How does a small protein cover a greasy stretch of β-sheet while also satisfying the charged side chains around it? That is the problem posed by our target, a DUF1934 domain-containing protein from Alicyclobacillaceae. Its site mixes aromatic and aliphatic residues, which favor burial, with arginines and carboxylates, which need water or a polar partner.

The target sequence: MCATVTDAKRVPLRWERREFTDSGTVQHNVDCVEAATWTVKQGRHYLRYEEAEGGTFTTLCLDRQELTLVRHGEVTWNCAFRPGHETASTMHAHGLVFGVRVQTKSFEAEFNQEGGRLALSYRLWLNADSEEVQQEVLVIVMFGNFVNQST

Our starting point, a 92-residue minibinder: MSEEEILKLAEEIVENPDDPAKLAKMKEIIDALEELAEEKGGDKELLEIIRLLKRKLKEELPLYTSPTSKYYKGHDLEGFKELVEKFFKVYN

In silico complex, binder last:
Amino acid sequence: MCATVTDAKRVPLRWERREFTDSGTVQHNVDCVEAATWTVKQGRHYLRYEEAEGGTFTTLCLDRQELTLVRHGEVTWNCAFRPGHETASTMHAHGLVFGVRVQTKSFEAEFNQEGGRLALSYRLWLNADSEEVQQEVLVIVMFGNFVNQST
Amino acid sequence: MSEEEILKLAEEIVENPDDPAKLAKMKEIIDALEELAEEKGGDKELLEIIRLLKRKLKEELPLYTSPTSKYYKGHDLEGFKELVEKFFKVYN
């Protein structure tokens, strides 16, 4: 049985983030969305949910080549993560507005009929006039049955 | 904003590090302190404290790029509060 383009599934989603400086891991967090709406269309996976604090609605659109993150509400930020590319965007968060640049370093994605996994690493700059890298970031996204396979 | 209100807001930030609105609260404090420093003729010591407060705010910004992250205790919210307290020791 395969999912059709019009059939939405409710699946768990796990977002693990590690940020690094020259001295090692600075922050490590793991967050779970209990039920994200998962739709597959034209080979791309769409995951939609309201963020835990409420007031921000998020769509992840991903395939083997990029992740597009669309956040709308209390936090408004549209960003694409494309391996080997730098992308620029503007974030509006809780009354603040700032520029964001992302240089995607690695991107490994795996999908099946029951879920998916993305391992993503990138460099992050805040405010376009800064030359200094603010962080190195590793993200692991899992959804569907992949969530229960993580240790 | 009064000194009492500003100090209370700084305490709220430290006590609620997972509050997504802490960025707005930090900015509100910094804006209020800038007004007070301007009233004192732009005292250099007050302006330096404001510069350090702005750096603390900038350190928190990356946390908000994660679409599912709970906002962690921040990188040094106690240090932010201590700088606000120092501002008023110099200001008064």
């Amino acid at each position: 049985m395969c999912a059709t383009v019009t059939d939405a599934k409710r699946v768990p989603l796990r977002w693990e983030r590690r940020e690094f400086t020259d001295s090692g891991t600075v922050q490590h967090n793991v967050d779970c969305v209990e039920a994200a709406t998962w739709t597959v269309k034209q080979g791309r996976h769409y995951l939609r949910y309201e963020e835990a604090e409420g007031g921000t609605f998020t769509t992840l659109c991903l395939d083997r080549q990029e992740l597009t993150l669309v956040r709308h509400g209390e936090v408004t930020w549209n960003c694409a993560f494309r391996p080997g590319h730098e992308t620029a965007s503007t974030m509006h968060a809780h009354g603040l507005v700032f520029g964001v640049r992302v240089q995607t370093k690695s991107f490994e994605a795996e999908f099946n009929q029951e879920g998916g996994r993305l391992a993503l690493s990138y460099r992050l700059w805040l405010n376009a006039d800064s030359e200094e890298v603010q962080q190195e970031v590793l993200v692991i996204v899992m959804f569907g049955n992949f969530v229960n396979q993580s240790t | 904003m009064s000194e009492e209100e500003i100090l209370k807001l700084a305490e709220e930030i430290v006590e609620n590090p997972d509050d997504p609105a802490k960025l707005a609260k930090m900015k509100e404090i910094i804006d209020a302190l800038e007004e007070l420093a301007e009233e004192k003729g732009g005292d250099k010591e007050l302006l330096e404290i404001i510069r350090l407060l702005k750096r603390k705010l900038k350190e928190e910004l990356p946390l908000y790029t994660s679409p599912t992250s709970k906002y962690y205790k921040g990188h040094d919210l106690e240090g932010f509060k201590e700088l606000v307290e120092k501002f008023f020791k110099v200001y008064n």

Every structure here is predicted, and every binding verdict is computed from those models rather than measured. The binder meets the target through helix 2, helix 3 and the loop that follows. Each new design is compared with the working design, the best so far, and only improvements carry forward.

Would Lys58→Gly count as an affinity-maturing mutation?

Result: Yes, predicted affinity rises, and this becomes the working design. The helix 3 lysine only grazes target Leu126, Asn127, Ser130 and Gln134, and glycine merely brushes Val133. Elsewhere, binder Lys27 gains a salt bridge to target Asp129, although binder Asp31 nears that same negative charge and binder Ser69 loses a hydrogen bond. The benefit may be indirect, from how the helices settle.

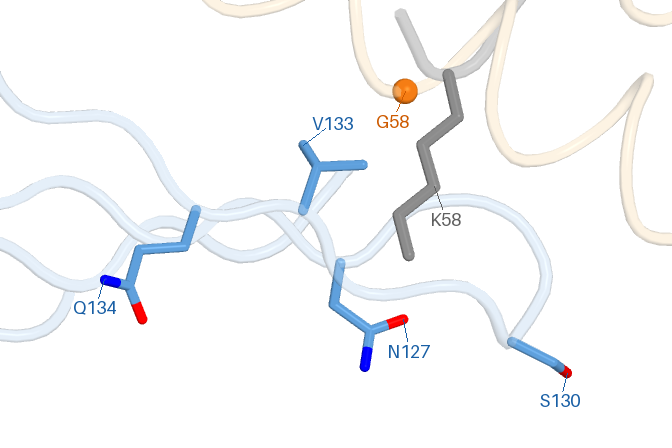
Lys58→Gly, with the old side chain gray, the new residue orange, and target Asn127, Ser130, Val133 and Gln134 blue. The close-ups each come from a single predicted structure, whose polar contacts are dashed; some don't hold up in repeat predictions, and the text doesn't count them.

Does the Tyr64→Ser variant hold the target more tightly?

Result: Seemingly not; its predicted grip loosens greatly. On helix 3, tyrosine rests against target His94 while its backbone hydrogen-bonds to target Arg71. With serine, the binder cannot be placed reliably, suggesting that a small hydroxyl is no substitute for the ring.

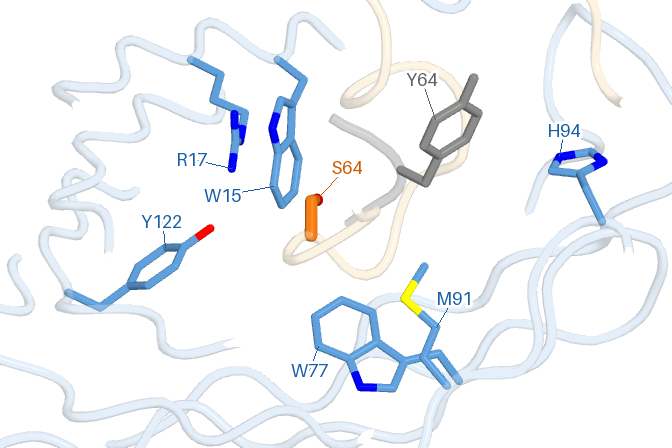
Tyr64→Ser, overlaid on the working design's pose, near target Trp77, Met91 and His94.

Does Thr65→Lys strengthen or weaken the complex?

Result: It weakens the modelled complex severely. This helix 3 threonine hydrogen-bonds to target Arg17 and lies against Trp77, whereas the lysine design finds no convincing placement. A long cation probably fits poorly here, particularly beside an arginine.

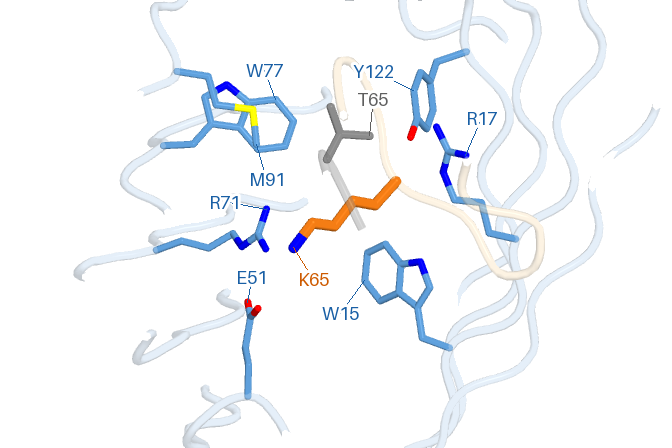
Thr65→Lys, overlaid on the working design's pose, near target Arg17, Arg71 and Trp77.

Can you tell whether Leu23→Thr/Lys70→Phe weakens or strengthens the grip?

Result: It greatly weakens the predicted grip. Leu23 on helix 2 touches target Leu96, and Lys70 in the loop touches target Ala52. With both replaced, the binding arrangement becomes uncertain, and we cannot apportion the blame.

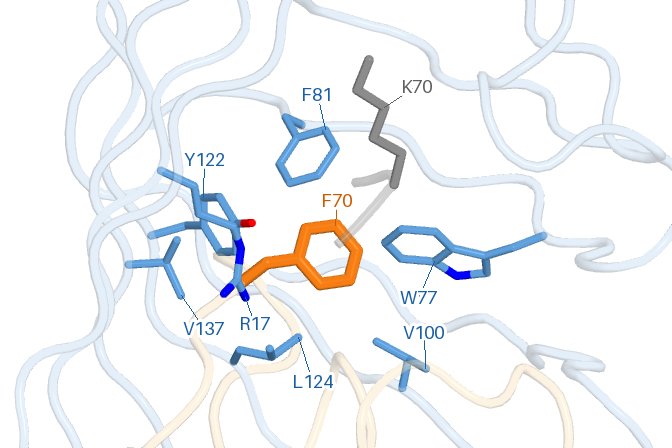
Lys70→Phe from the double mutant, overlaid on the working design's pose, with target Arg17, Trp77, Phe81 and Tyr122.

Would Lys70→Asp, on its own, mature affinity?

Result: No, it sharply erodes predicted affinity. Replacing the lysine that meets target Ala52 leaves no dependable model of the complex. That alanine sits between Glu51 and Glu53, so charge repulsion is a plausible cause.

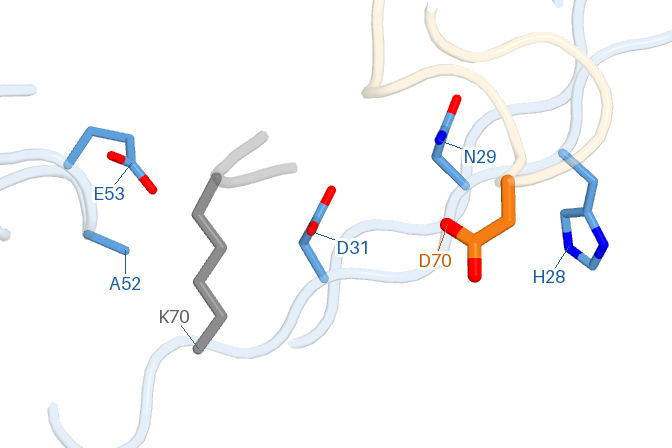
Lys70→Asp, overlaid on the working design's pose, near target Asp31, Ala52 and Glu53.

Does the Leu61→His design hold on more tightly?

Result: Seemingly not; its modelled hold is far looser. The leucine reaches from helix 3 to target Phe98, while the histidine design has no well-defined placement. Burying a polar ring on this nonpolar patch is probably costly.

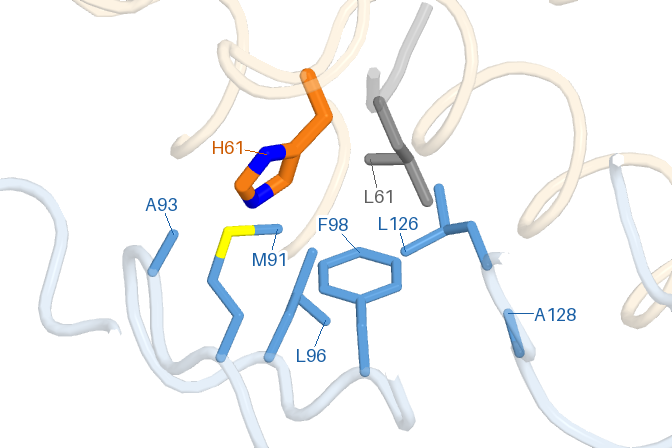
Leu61→His, with target Met91, Leu96, Phe98 and Leu126.

Does Pro62→Met strengthen or weaken the complex?

Result: It strengthens the predicted complex and joins the working design. Methionine, on helix 3, keeps proline's contacts with target Leu124, Leu126 and Gln135 and adds Val133 and Gln134. Binder Arg55 and Thr65 also gain packing. This wider coverage apparently outweighs losing a backbone hydrogen bond to target Arg17 and binder Leu23's contact with target Leu96.

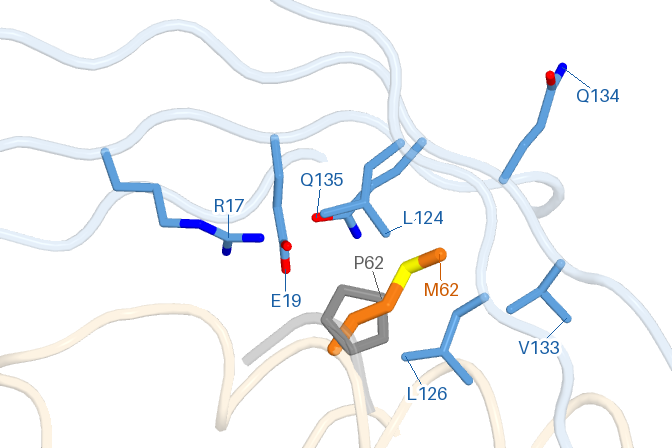
Pro62→Met, with target Leu124, Leu126, Val133, Gln134 and Gln135.

Would you say Arg55→His weakens or strengthens the grip?

Result: Neither; the predicted grip is essentially unchanged, so arginine stays. Both residues reach from helix 3 to target Glu131 and Val133. Histidine gives up a salt bridge to Glu131 and a hydrogen bond to the target's Glu132 backbone, suggesting that these add little.

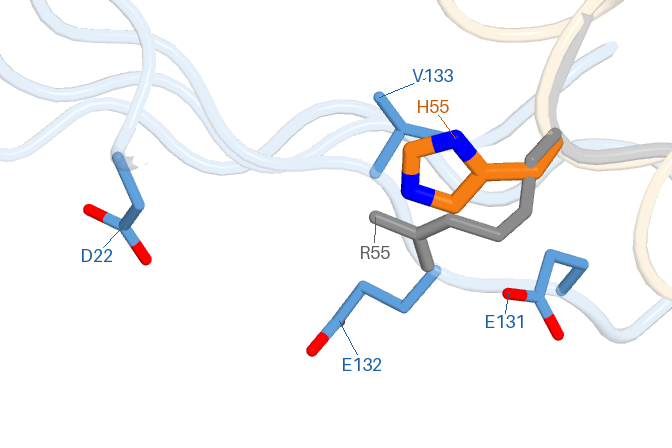
Arg55→His, with target Asp22, Glu131, Glu132 and Val133.

Is Lys27→Gly an affinity-maturing mutation?

Result: No, computed affinity falls. The helix 2 lysine lies against target Leu96 and pairs with Asp129; glycine does neither. Binder Arg55 also loses its salt bridge, though binder Glu59 gains contact with target Val133. The lost interactions, perhaps with a floppier helix, could explain the decline.

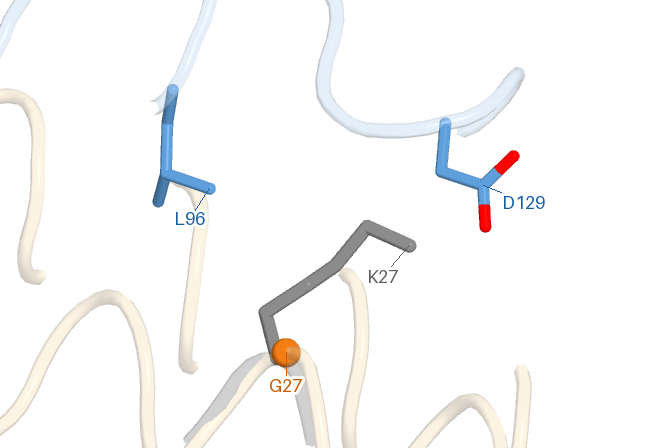
Lys27→Gly, with target Leu96 and Asp129.

Does Gly58→Leu give a tighter hold?

Result: Seemingly not; the modelled grip stays similar, and glycine remains. Where glycine makes only glancing contact, leucine covers target Leu126, Asn127, Glu131, Glu132 and Val133. However, binder Lys27 and Lys54 lose polar links to target Asp129, which may cancel the gain. Since a bulky residue is tolerated, the earlier improvement probably owes more to removing lysine than to smallness.

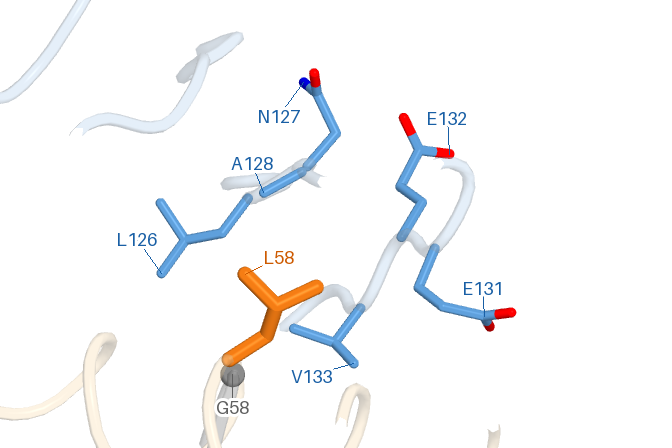
Gly58→Leu, with target Leu126, Asn127, Glu131 and Val133.

Does Arg55→Lys/Tyr72→Arg strengthen or weaken the complex?

Result: It does neither in the prediction, and the pair is not kept. Lys55 retains arginine's packing but not its polar bonds. In the loop, where Tyr72 has no consistent partner, Arg72 pairs with target Glu53 but approaches the positive target Arg71. These effects may offset one another, or each may be small.

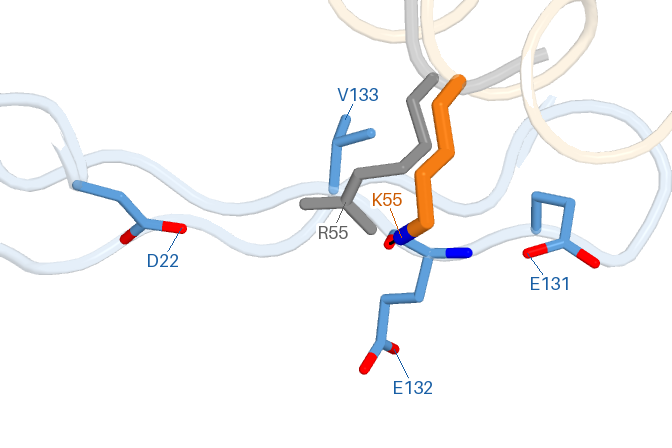
Arg55→Lys from the double mutant, with target Asp22, Glu131, Glu132 and Val133.

Do you expect Tyr64→Glu to weaken or strengthen the grip?

Result: It weakens the computed grip. The backbone bond to target Arg71 survives, but packing against target His94 gives way to a hydrogen bond. Together with the serine design, this suggests that the ring's surface is worth more than a polar contact.

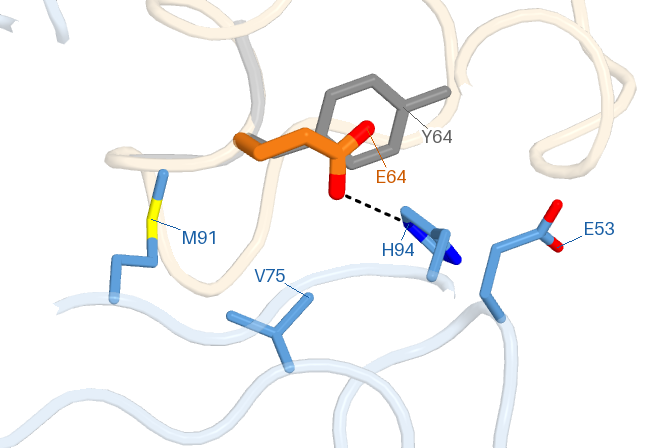
Tyr64→Glu, with target Glu53, Val75, Met91 and His94.

Would Ser66→Asn/Tyr71→Ser mature affinity?

Result: Yes, predicted affinity improves, and both loop mutations enter the working design. Position 66 trades a backbone hydrogen bond to target Arg71 for packing against Arg17, while binder position 71 shifts its faint contact from target Asp31 to Glu53. Binder Leu23 regains target Leu96, and binder His75 loses its bond to target Glu19. These exchanges offer no clear explanation, and neither mutation can be credited alone.

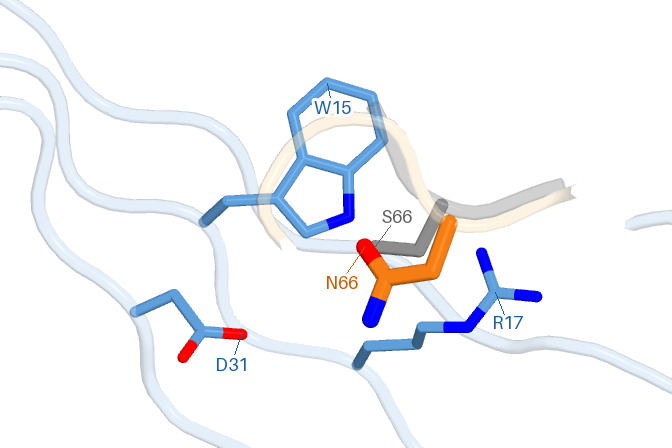
Ser66→Asn from the double mutant, with target Trp15, Arg17 and Asp31.

Does the Leu57→Ala design hold on more tightly?

Result: Seemingly not; its predicted grip loosens. Leucine reaches target Leu96 from helix 3, and alanine falls short. Binder Leu23 also loses target His94 and Leu96, and binder Lys27 loses its salt bridge, so Leu57 may help position helix 2.

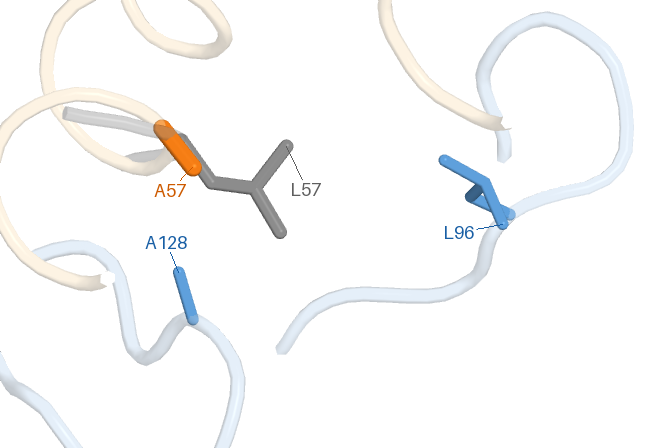
Leu57→Ala, with target Leu96 and Ala128.

Does Leu23→Lys strengthen or weaken the complex?

Result: It greatly weakens the modelled complex. Leucine now touches both target His94 and Leu96, whereas lysine keeps only Leu96. Binder Tyr64 gains packing, but binder Thr65 loses target Met91. Bringing a charge into a largely nonpolar contact is the likely cost.

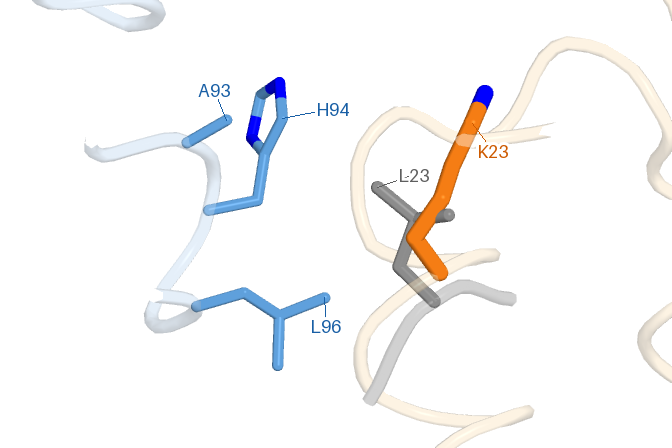
Leu23→Lys, with target Ala93, His94 and Leu96.

Can you judge whether Leu23→Tyr weakens or strengthens the grip?

Result: It weakens the predicted grip. Tyrosine only skims target His94 and Leu96, where leucine sits snugly, and again binder Tyr64 gains contacts while Thr65 loses target Met91. Shape therefore seems to matter here as well as charge.

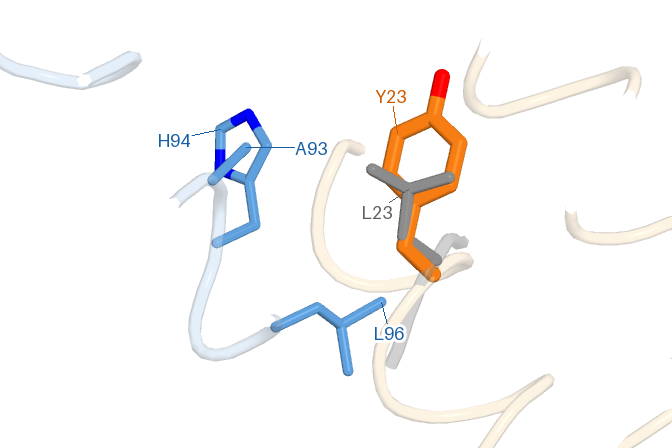
Leu23→Tyr, with target Ala93, His94 and Leu96.

Would Pro67→Gly count as affinity maturation?

Result: No, it erodes predicted affinity. This loop proline nestles against target Trp15, Leu69 and Arg71, and glycine preserves only its backbone hydrogen bond to target Tyr49. Binder Thr65 and Asn66 gain hydrogen bonds, but Lys70 and Tyr72 lose packing. Proline probably supplies both nonpolar surface and loop stiffness.

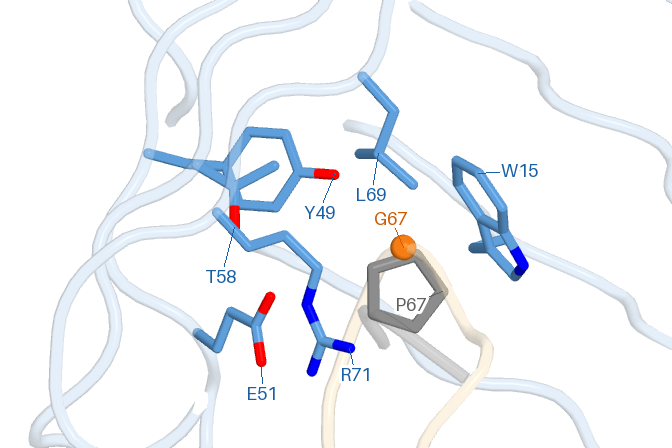
Pro67→Gly, with target Trp15, Tyr49, Leu69 and Arg71.

The best design overall carries Lys58→Gly/Pro62→Met/Ser66→Asn/Tyr71→Ser. Its interface is confidently modelled, and its predicted binding is far better than at the start.

Its sequence: MSEEEILKLAEEIVENPDDPAKLAKMKEIIDALEELAEEKGGDKELLEIIRLLKRKLGEELMLYTNPTSKSYKGHDLEGFKELVEKFFKVYN

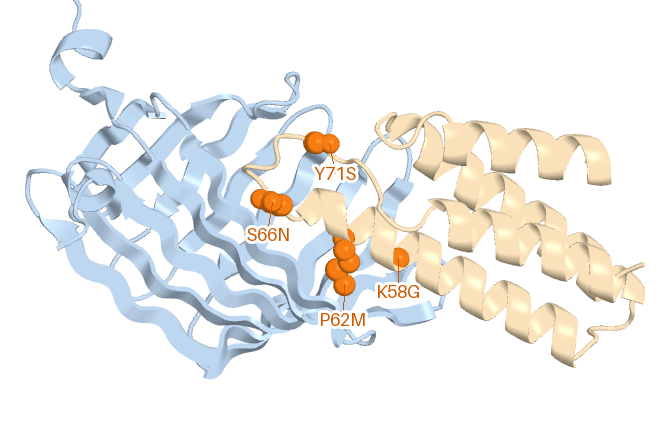
The final complex, with the target pale blue, the binder pale orange and the side chains that differ from the start as orange spheres.

What, then, does this target want? The predictions favor closely fitted nonpolar packing: binder Leu23 and Leu57 against target Leu96, Leu61 against target Phe98 and Leu126, and a long, flexible Met62 across the neighboring strands. They also favor an aromatic Tyr64 beside target His94, a compact Thr65 between target Arg17 and Trp77, and Pro67 against target Trp15.

Around that core, they favor binder Lys27 paired with target Asp129, lysine over aspartate at binder position 70, and Asn66 and Ser71 taken together. Binder positions 55 and 58 are more forgiving, though lysine at 58 is disfavored. They argue against shrinking the packing residues, putting charged or more polar side chains at 23, 61, 64 or 65, or swapping Leu23 for tyrosine. In these models, an added hydrogen bond does not make up for losing a well-fitted ring.